# Nanobody design against a bacterial putative addiction module antidote protein

The site on this bacterial putative addiction module antidote protein poses a problem of mixed chemistry. Its mostly helical surface sets aromatic rings and small aliphatic groups among carboxylates and other polar side chains, so a binder must cover nonpolar surface without burying unpartnered charges.

Target sequence: MNVTTKHDDWLSEQLKDANFAAEYLNAASEDDDPKTYLTALRKVVDARGGMASTAEKAHLSRETLYRTLSTRGNPTIRTLNAVLKATGLKFAVTAH

Starting nanobody sequence: QVQLQESGGGLVQAGGSLRLSCTTSGRTSSLRAMSWFRQAPGEEREFVGAIRWSSGYAYYADSVKGRFTISRDNAKNTFYLQMNSLKTEDTAVYYCAATTKSPPEPDEKSFDYWGQGTQVTVSS

Every verdict on binding is a prediction drawn from a modeled interface, and neither structures nor outcomes are measured. Numbering is sequential along each chain, not by antibody convention. All replacements are in the binder. Each mutant is compared with the parent sequence, the best design so far, and its replacements carry forward only where stated.

Mutant 1. S110->D adds a negative charge to CDR3. The starting nanobody cannot be placed reliably on the target, so the serine's contacts are unknown. For S110->D, predicted binding to the target is about steady. The placement remains uncertain, leaving no contacts to interpret.

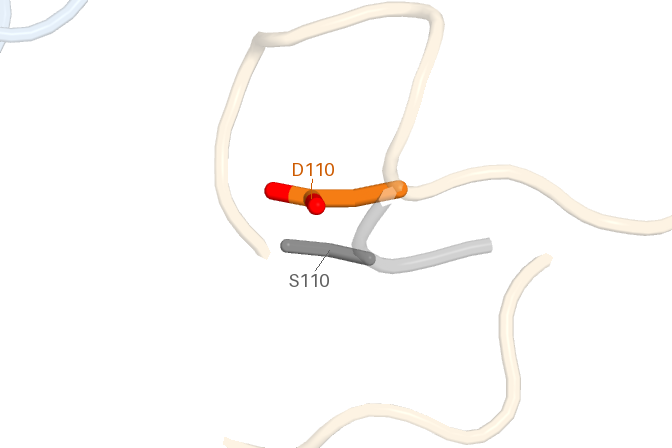
S110->D is shown with the old side chain gray and the new one orange; target residues, blue in close-ups, are too distant to be drawn here. Each close-up shows one of several predicted models, with close polar atoms joined by dashes; a bond that most other predictions lack is treated as absent in the text.

Mutant 2. R32->Y in CDR1 accompanies S55->K and Y57->N in CDR2, all at positions with no established contacts. Carrying these replacements, the nanobody is predicted to be a weaker binder than the parent sequence. A positive charge and an aromatic ring effectively trade loops, but without a dependable pose the loss has no structural explanation.

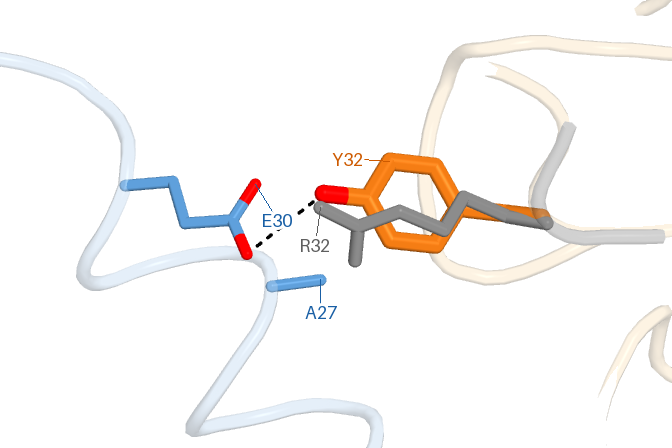
R32->Y is shown near target A27 and E30, with the old binder laid onto the new pose.

Mutant 3. Y57->H changes the CDR2 ring, while S102->L and E105->V make two polar CDR3 positions hydrophobic; the old residues' partners are unknown. Once these are introduced, the modeled interaction weakens. Lost polar groups could be responsible, but the pose is too uncertain to tell.

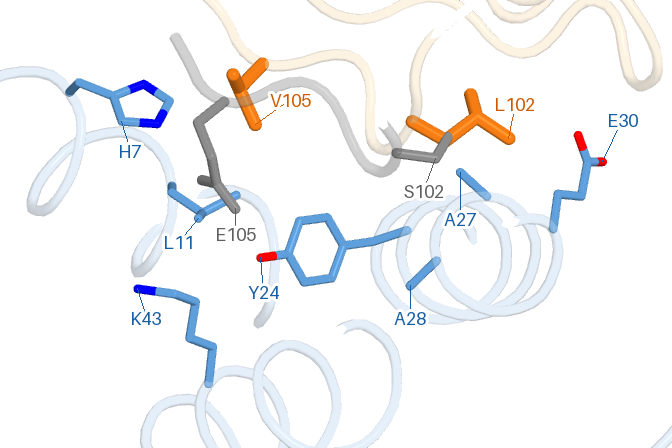
S102->L and E105->V are shown with target H7, L11, Y24, A27, A28, E30 and K43.

Mutant 4. S102->N exchanges a CDR3 hydroxyl with no known partner for a longer amide. Against the target, this variant is predicted to perform better than the parent sequence, and it becomes the new parent. A defined pose emerges, with N102 resting against target A27 and hydrogen bonding to its backbone and to target E30 and D31. The amide's reach and hydrogen bond donors plausibly suit this acidic helix end.

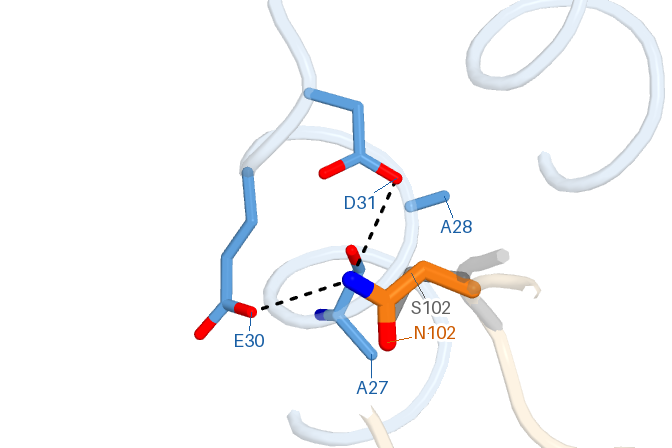
S102->N is shown beside target A27, A28, E30 and D31.

Mutant 5. Y57->K, P106->M and K109->S come together. Binder Y57 lies against target F20 and E23, P106 meets target W10, and K109 has no consistent partner. For this set, predicted binding is far lower. The defined pose is lost, perhaps because flexible chains substitute poorly for rings against the target's aromatics, though no single replacement can be blamed.

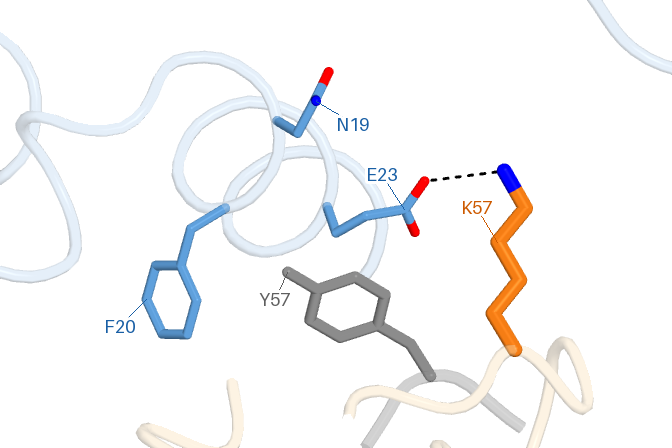
Y57->K is shown near target N19, F20 and E23.

Mutant 6. R52->H in CDR2 joins E105->D and D107->F in CDR3. R52 contacts target E23 and A27, bonds to the E23 backbone and forms salt bridges with target E23 and E30. E105 hydrogen bonds to target Y24 and pairs with target K43, while D107 touches target H7. Carrying all three, the nanobody is expected to bind much like the parent sequence. H52 keeps only contact with target E23, and N102 loses its bond to target E30. However, D105 bonds to target H7, F107 stays against that histidine, and binder P103 reaches target A40, so gains may offset losses.

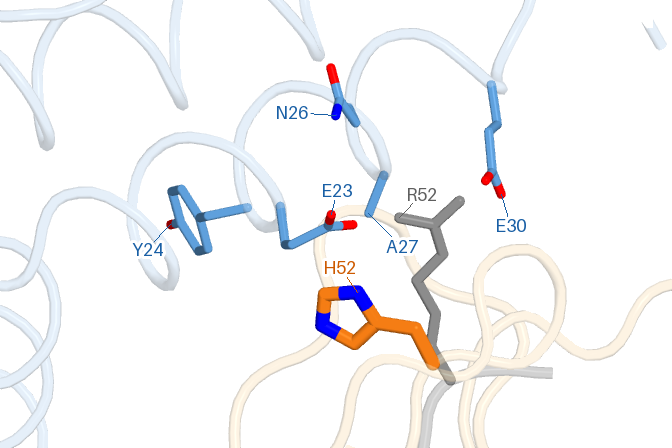
R52->H is shown with target E23, Y24, N26, A27 and E30.

Mutant 7. Y57->F removes the hydroxyl from the ring that lies against target F20 and E23. Once it is introduced, the computed interaction persists essentially unaltered. Phenylalanine keeps both contacts, which suggests that the hydroxyl contributes little.

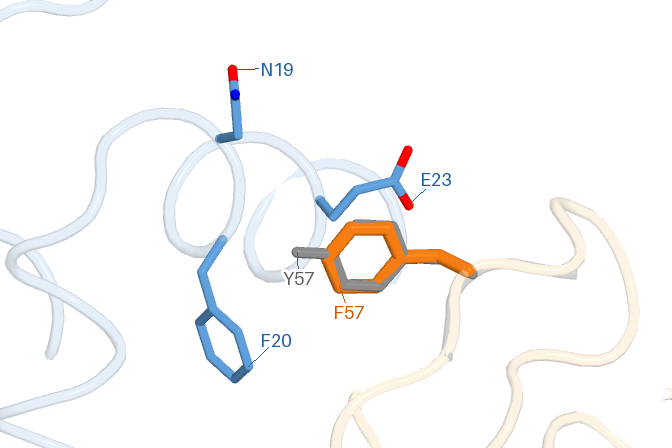
Y57->F is shown beside target N19, F20 and E23.

Mutant 8. R32->K, Y57->F and N102->S are combined. R32 forms a salt bridge with target D31, Y57 covers target F20 and E23, and N102 bonds to target A27, E30 and D31. Against the target, the variant is predicted to perform on par with the parent sequence. K32 only grazes target E30, while F57 preserves the ring contacts. S102 still bonds to the target's A27 backbone and E30, and binder P103 gains contact with A27, which may be why serine suffices in this setting.

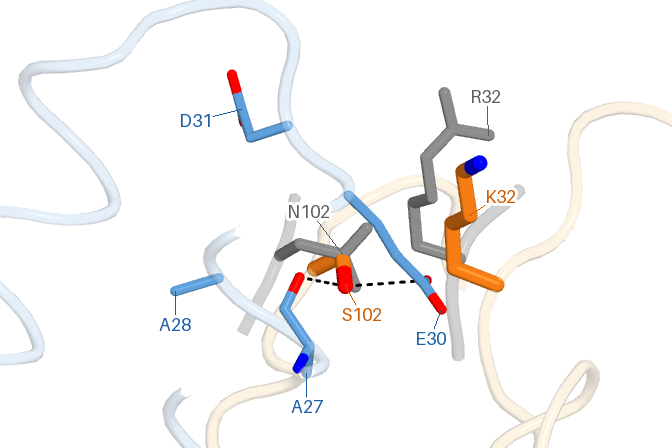
N102->S and R32->K are shown with target A27, A28, E30 and D31.

Mutant 9. Y57->F comes with E105->T and P106->D. Y57 rests against target F20 and E23, E105 engages target Y24 and K43, and P106 touches target W10. For this combination, predicted binding is far higher, and all three replacements enter the parent sequence. F57 retains its contacts, T105 just brushes target W10 and L11, and D106 sits against target H7 and W10 while hydrogen bonding to H7. Since Y57->F alone is neutral, the gain probably comes from CDR3, perhaps through that new bond, but the two replacements there are not separated.

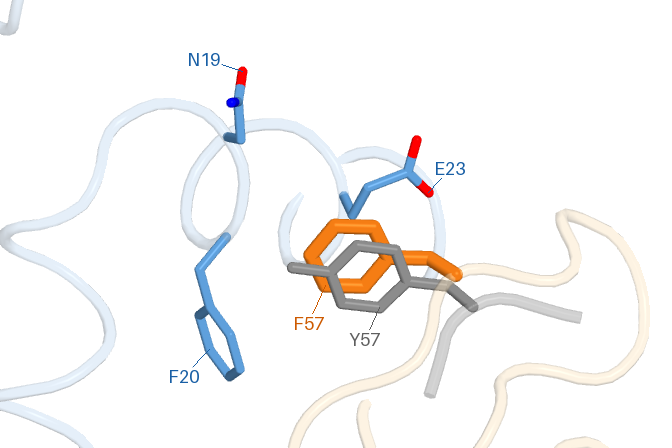
Y57->F is shown with target N19, F20 and E23.

Mutant 10. R32->D, S54->G and F57->L alter, respectively, a salt bridge to target D31, a CDR2 hydrogen bond to target E30, and the ring against target F20 and E23. Carrying them, the nanobody is predicted to be a far weaker binder than the parent sequence. No reliable pose remains. Repulsion near the target's carboxylates, a missing hydroxyl and the loss of a flat ring could each contribute.

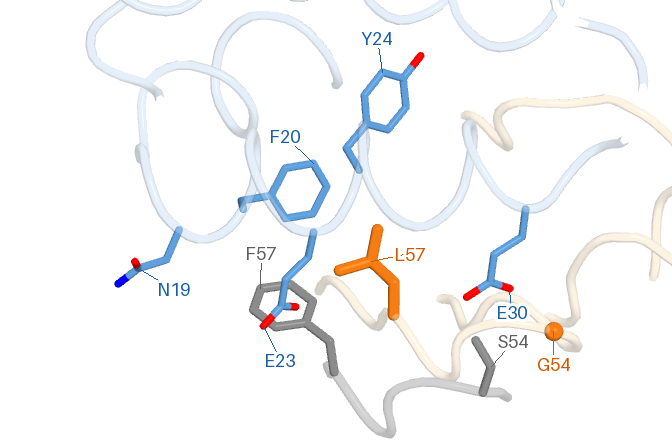
F57->L and S54->G are shown near target N19, F20, E23, Y24 and E30.

Mutant 11. R32->K, N102->S and D106->P are made together. R32 pairs with target D31, N102 bonds to target A27 and E30, and D106 engages target H7 and W10. Once these are introduced, the modeled interaction weakens sharply. K32 scarcely reaches target E30, S102 keeps only the bond to the target's A27 backbone, and P106 touches target W10 but not H7. Binder S55 also loses a bond to target E23. Mutant 8 tolerates the first two replacements, so losing D106 is the leading suspect, although the parent there differs.

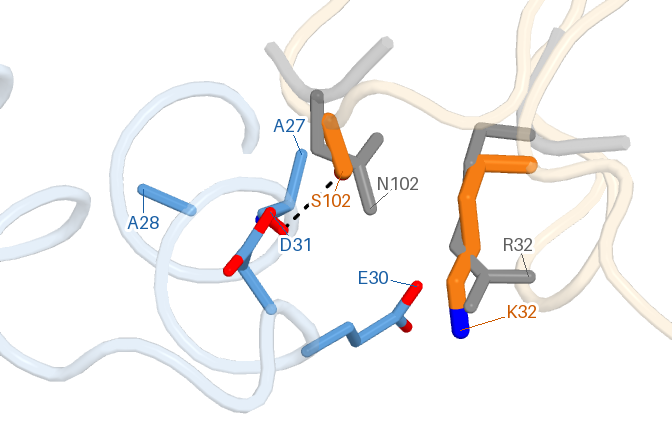
N102->S and R32->K are shown beside target A27, A28, E30 and D31.

Mutant 12. R52->L and Y59->S in CDR2 accompany D106->Q. R52 contacts target E23 and A27, Y59 spans target W10 and F20, and D106 meets target H7 and W10. Against the target, this variant is predicted to perform far worse than the parent sequence. It cannot be positioned with confidence. Stripping aromatic cover while changing two hydrogen bonding residues may be too much, but their shares are unknown.

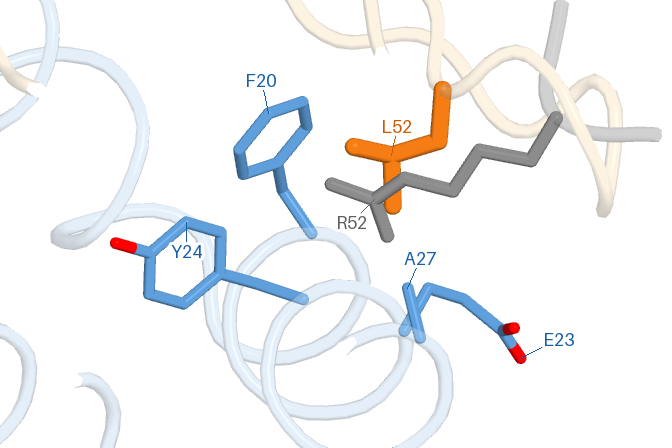
R52->L is shown with target F20, E23, Y24 and A27.

Mutant 13. R32->E and D106->R reverse the charges facing target D31 and H7, respectively, and D107->E lengthens another side chain touching that histidine. For these replacements, computed binding is far lower. The model settles on no clear pose. Plausibly, E32 repels target D31, and the bulky R106 cannot accept a hydrogen bond from target H7 as aspartate can.

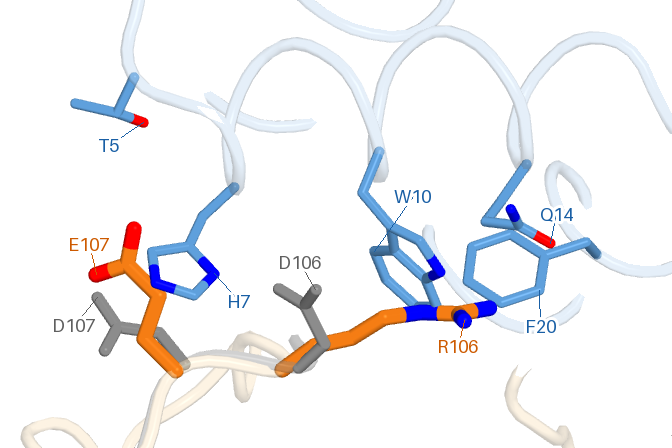
D106->R and D107->E are shown near target T5, H7, W10, Q14 and F20, with the variant laid onto the earlier design's pose.

Mutant 14. R52->N, Y59->F and N102->S each shrink a side chain. R52 lies along target E23 and A27, Y59 covers target W10 and F20, and N102 bonds to target A27 and E30. Carrying these, the nanobody is expected to be a much weaker binder than the parent sequence. F59 keeps its contacts, but N52 hardly reaches the arginine's former partners, S102 lacks the bond to target E30, and binder R32 loses its salt bridge to target D31. The cost likely reflects thinner contact across the acidic stretch.

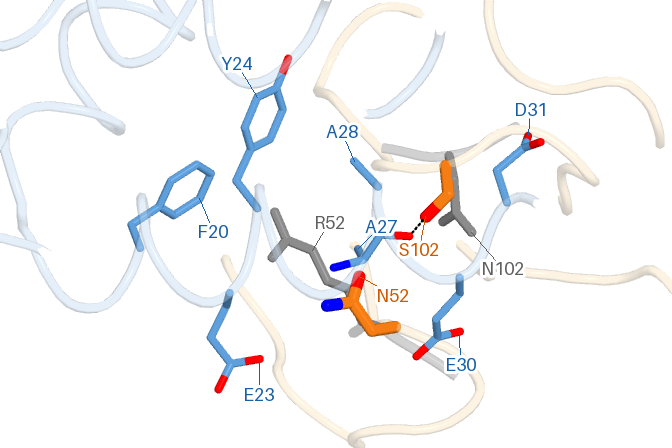
N102->S and R52->N are shown with target F20, E23, Y24, A27, A28, E30 and D31.

Mutant 15. R32->H, F57->Q and D106->H change the partner of target D31, the ring on target F20 and E23, and the aspartate at target H7 and W10. Once they are introduced, the predicted interaction weakens greatly. With no trustworthy pose, contacts cannot explain the result, although disturbing three parts of the interface at once is a reasonable guess.

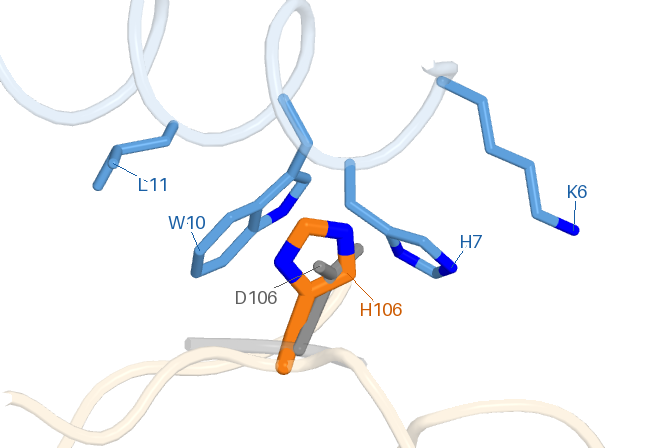
D106->H is shown near target K6, H7, W10 and L11, with the variant laid onto the earlier design's pose.

Mutant 16. P104->L replaces a CDR3 proline that makes no lasting contact with the target. This variant is predicted to perform on par with the parent sequence. L104 reaches target F20, E23 and Y24, but binder N102 lets go of target A27, and binder R32 shifts from target D31 to E30 and the A27 backbone. The added packing may be cancelled by this rearrangement.

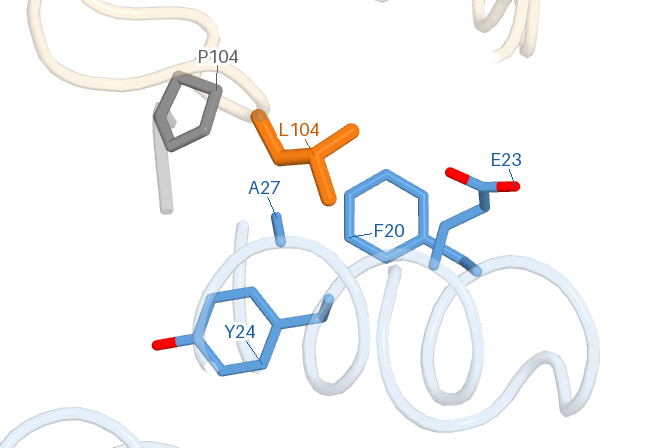
P104->L is shown beside target F20, E23, Y24 and A27.

Mutant 17. R52->H alone replaces the arginine that touches target E23 and A27 and bonds to the E23 backbone. For R52->H, modeled binding is roughly steady. H52 rests on target A27 and hydrogen bonds to target E30. Binder P104 gains contact with target Y24 and A27, while binder S55 loses its bond to target E23. Arginine's length and fixed charge therefore seem dispensable.

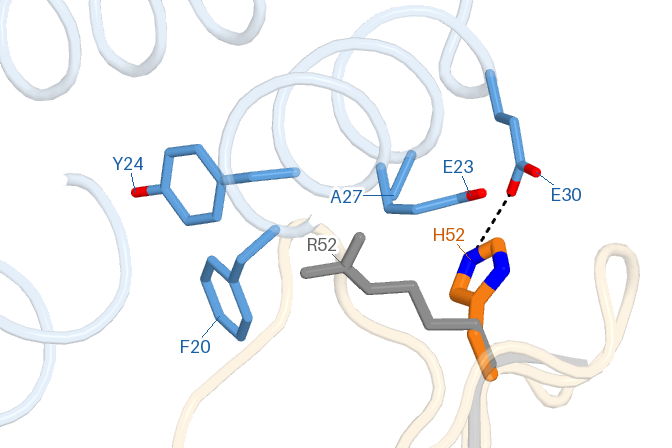
R52->H is shown near target F20, E23, Y24, A27 and E30.

Mutant 18. F57->L, T105->I and D107->L install branched aliphatic chains. F57 covers target F20 and E23, T105 skims target W10 and L11, and D107 leans on target H7. Carrying this set, the nanobody is predicted to be a far weaker binder than the parent sequence. Its placement becomes uncertain. As in mutant 10, losing the ring at binder position 57 may matter, but the other replacements cannot be excluded.

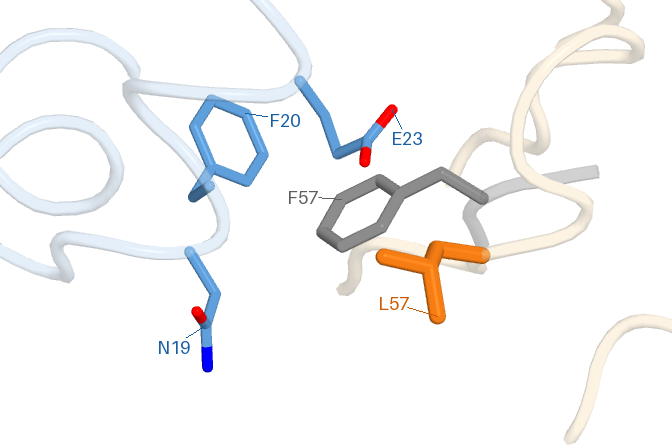
F57->L is shown with target N19, F20 and E23.

Mutant 19. R52->H joins P103->L and P104->L. R52 contacts target E23 and A27, P103 in CDR3 sits against target Y24 and A28, and P104 has no stable partner. Once these are introduced, the predicted interaction strengthens, and all three are kept. H52 touches target A27, L103 only brushes target Y24, and L104 covers target F20, E23 and Y24. Binder R32, S55 and N102 lose their polar links to target D31, E23 and the A27 backbone, respectively. R52->H and P104->L are each neutral alone, so the gain appears to need P103->L or the combination. The contacts do not fully explain it; removing adjacent prolines may let the loop settle better.

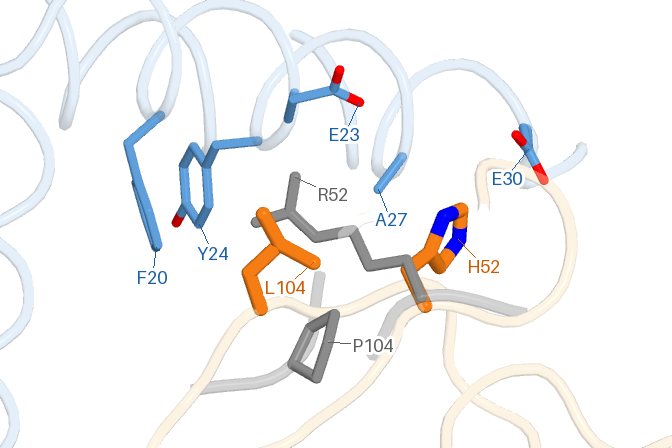
R52->H and P104->L are shown with target F20, E23, Y24, A27 and E30.

Mutant 19 is the best design overall, with predicted binding far better than that of the starting nanobody. It carries R52->H, Y57->F, S102->N, P103->L, P104->L, E105->T and P106->D, and its interface is modeled with confidence.

Final sequence: QVQLQESGGGLVQAGGSLRLSCTTSGRTSSLRAMSWFRQAPGEEREFVGAIHWSSGFAYYADSVKGRFTISRDNAKNTFYLQMNSLKTEDTAVYYCAATTKNLLTDDEKSFDYWGQGTQVTVSS

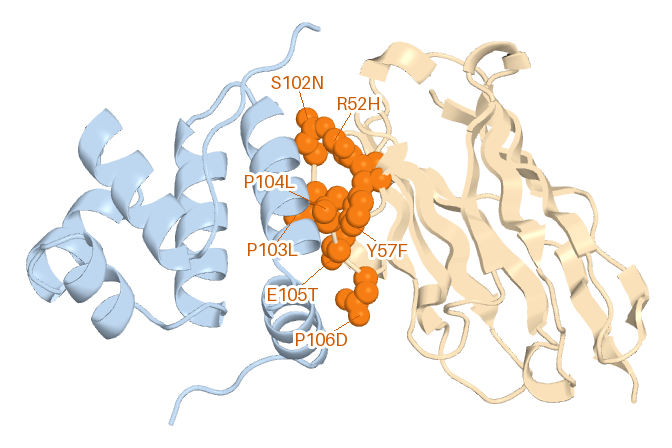
The whole final complex is shown with the target pale blue, the binder pale orange, and side chains that differ from the start as orange spheres.

The predictions favor a binder that covers the target's aromatic center and places hydrogen bonding groups on either side. In the center, binder F57 lies against target F20 and E23, Y59 against target W10 and F20, and L104 against target F20, E23 and Y24. Either phenylalanine or tyrosine serves at 57, while leucine at 104 shows a benefit only alongside H52 and L103.

On one side, the models favor aspartate at binder 106, bonded to target H7 and resting on W10, with T105 and D107 as its neighbors. On the acidic side they favor hydrogen bond donors, with binder S54 facing target E30 and N102 facing target A27 and D31. Position 52 accepts histidine or arginine, both of which reach target A27.

The predictions disfavor combinations that put an acid at binder 32, remove the ring at 57 or 59, replace D106, or put leucine or asparagine at 52. Each of these warnings comes from mutants with several replacements, so none is established for one position alone.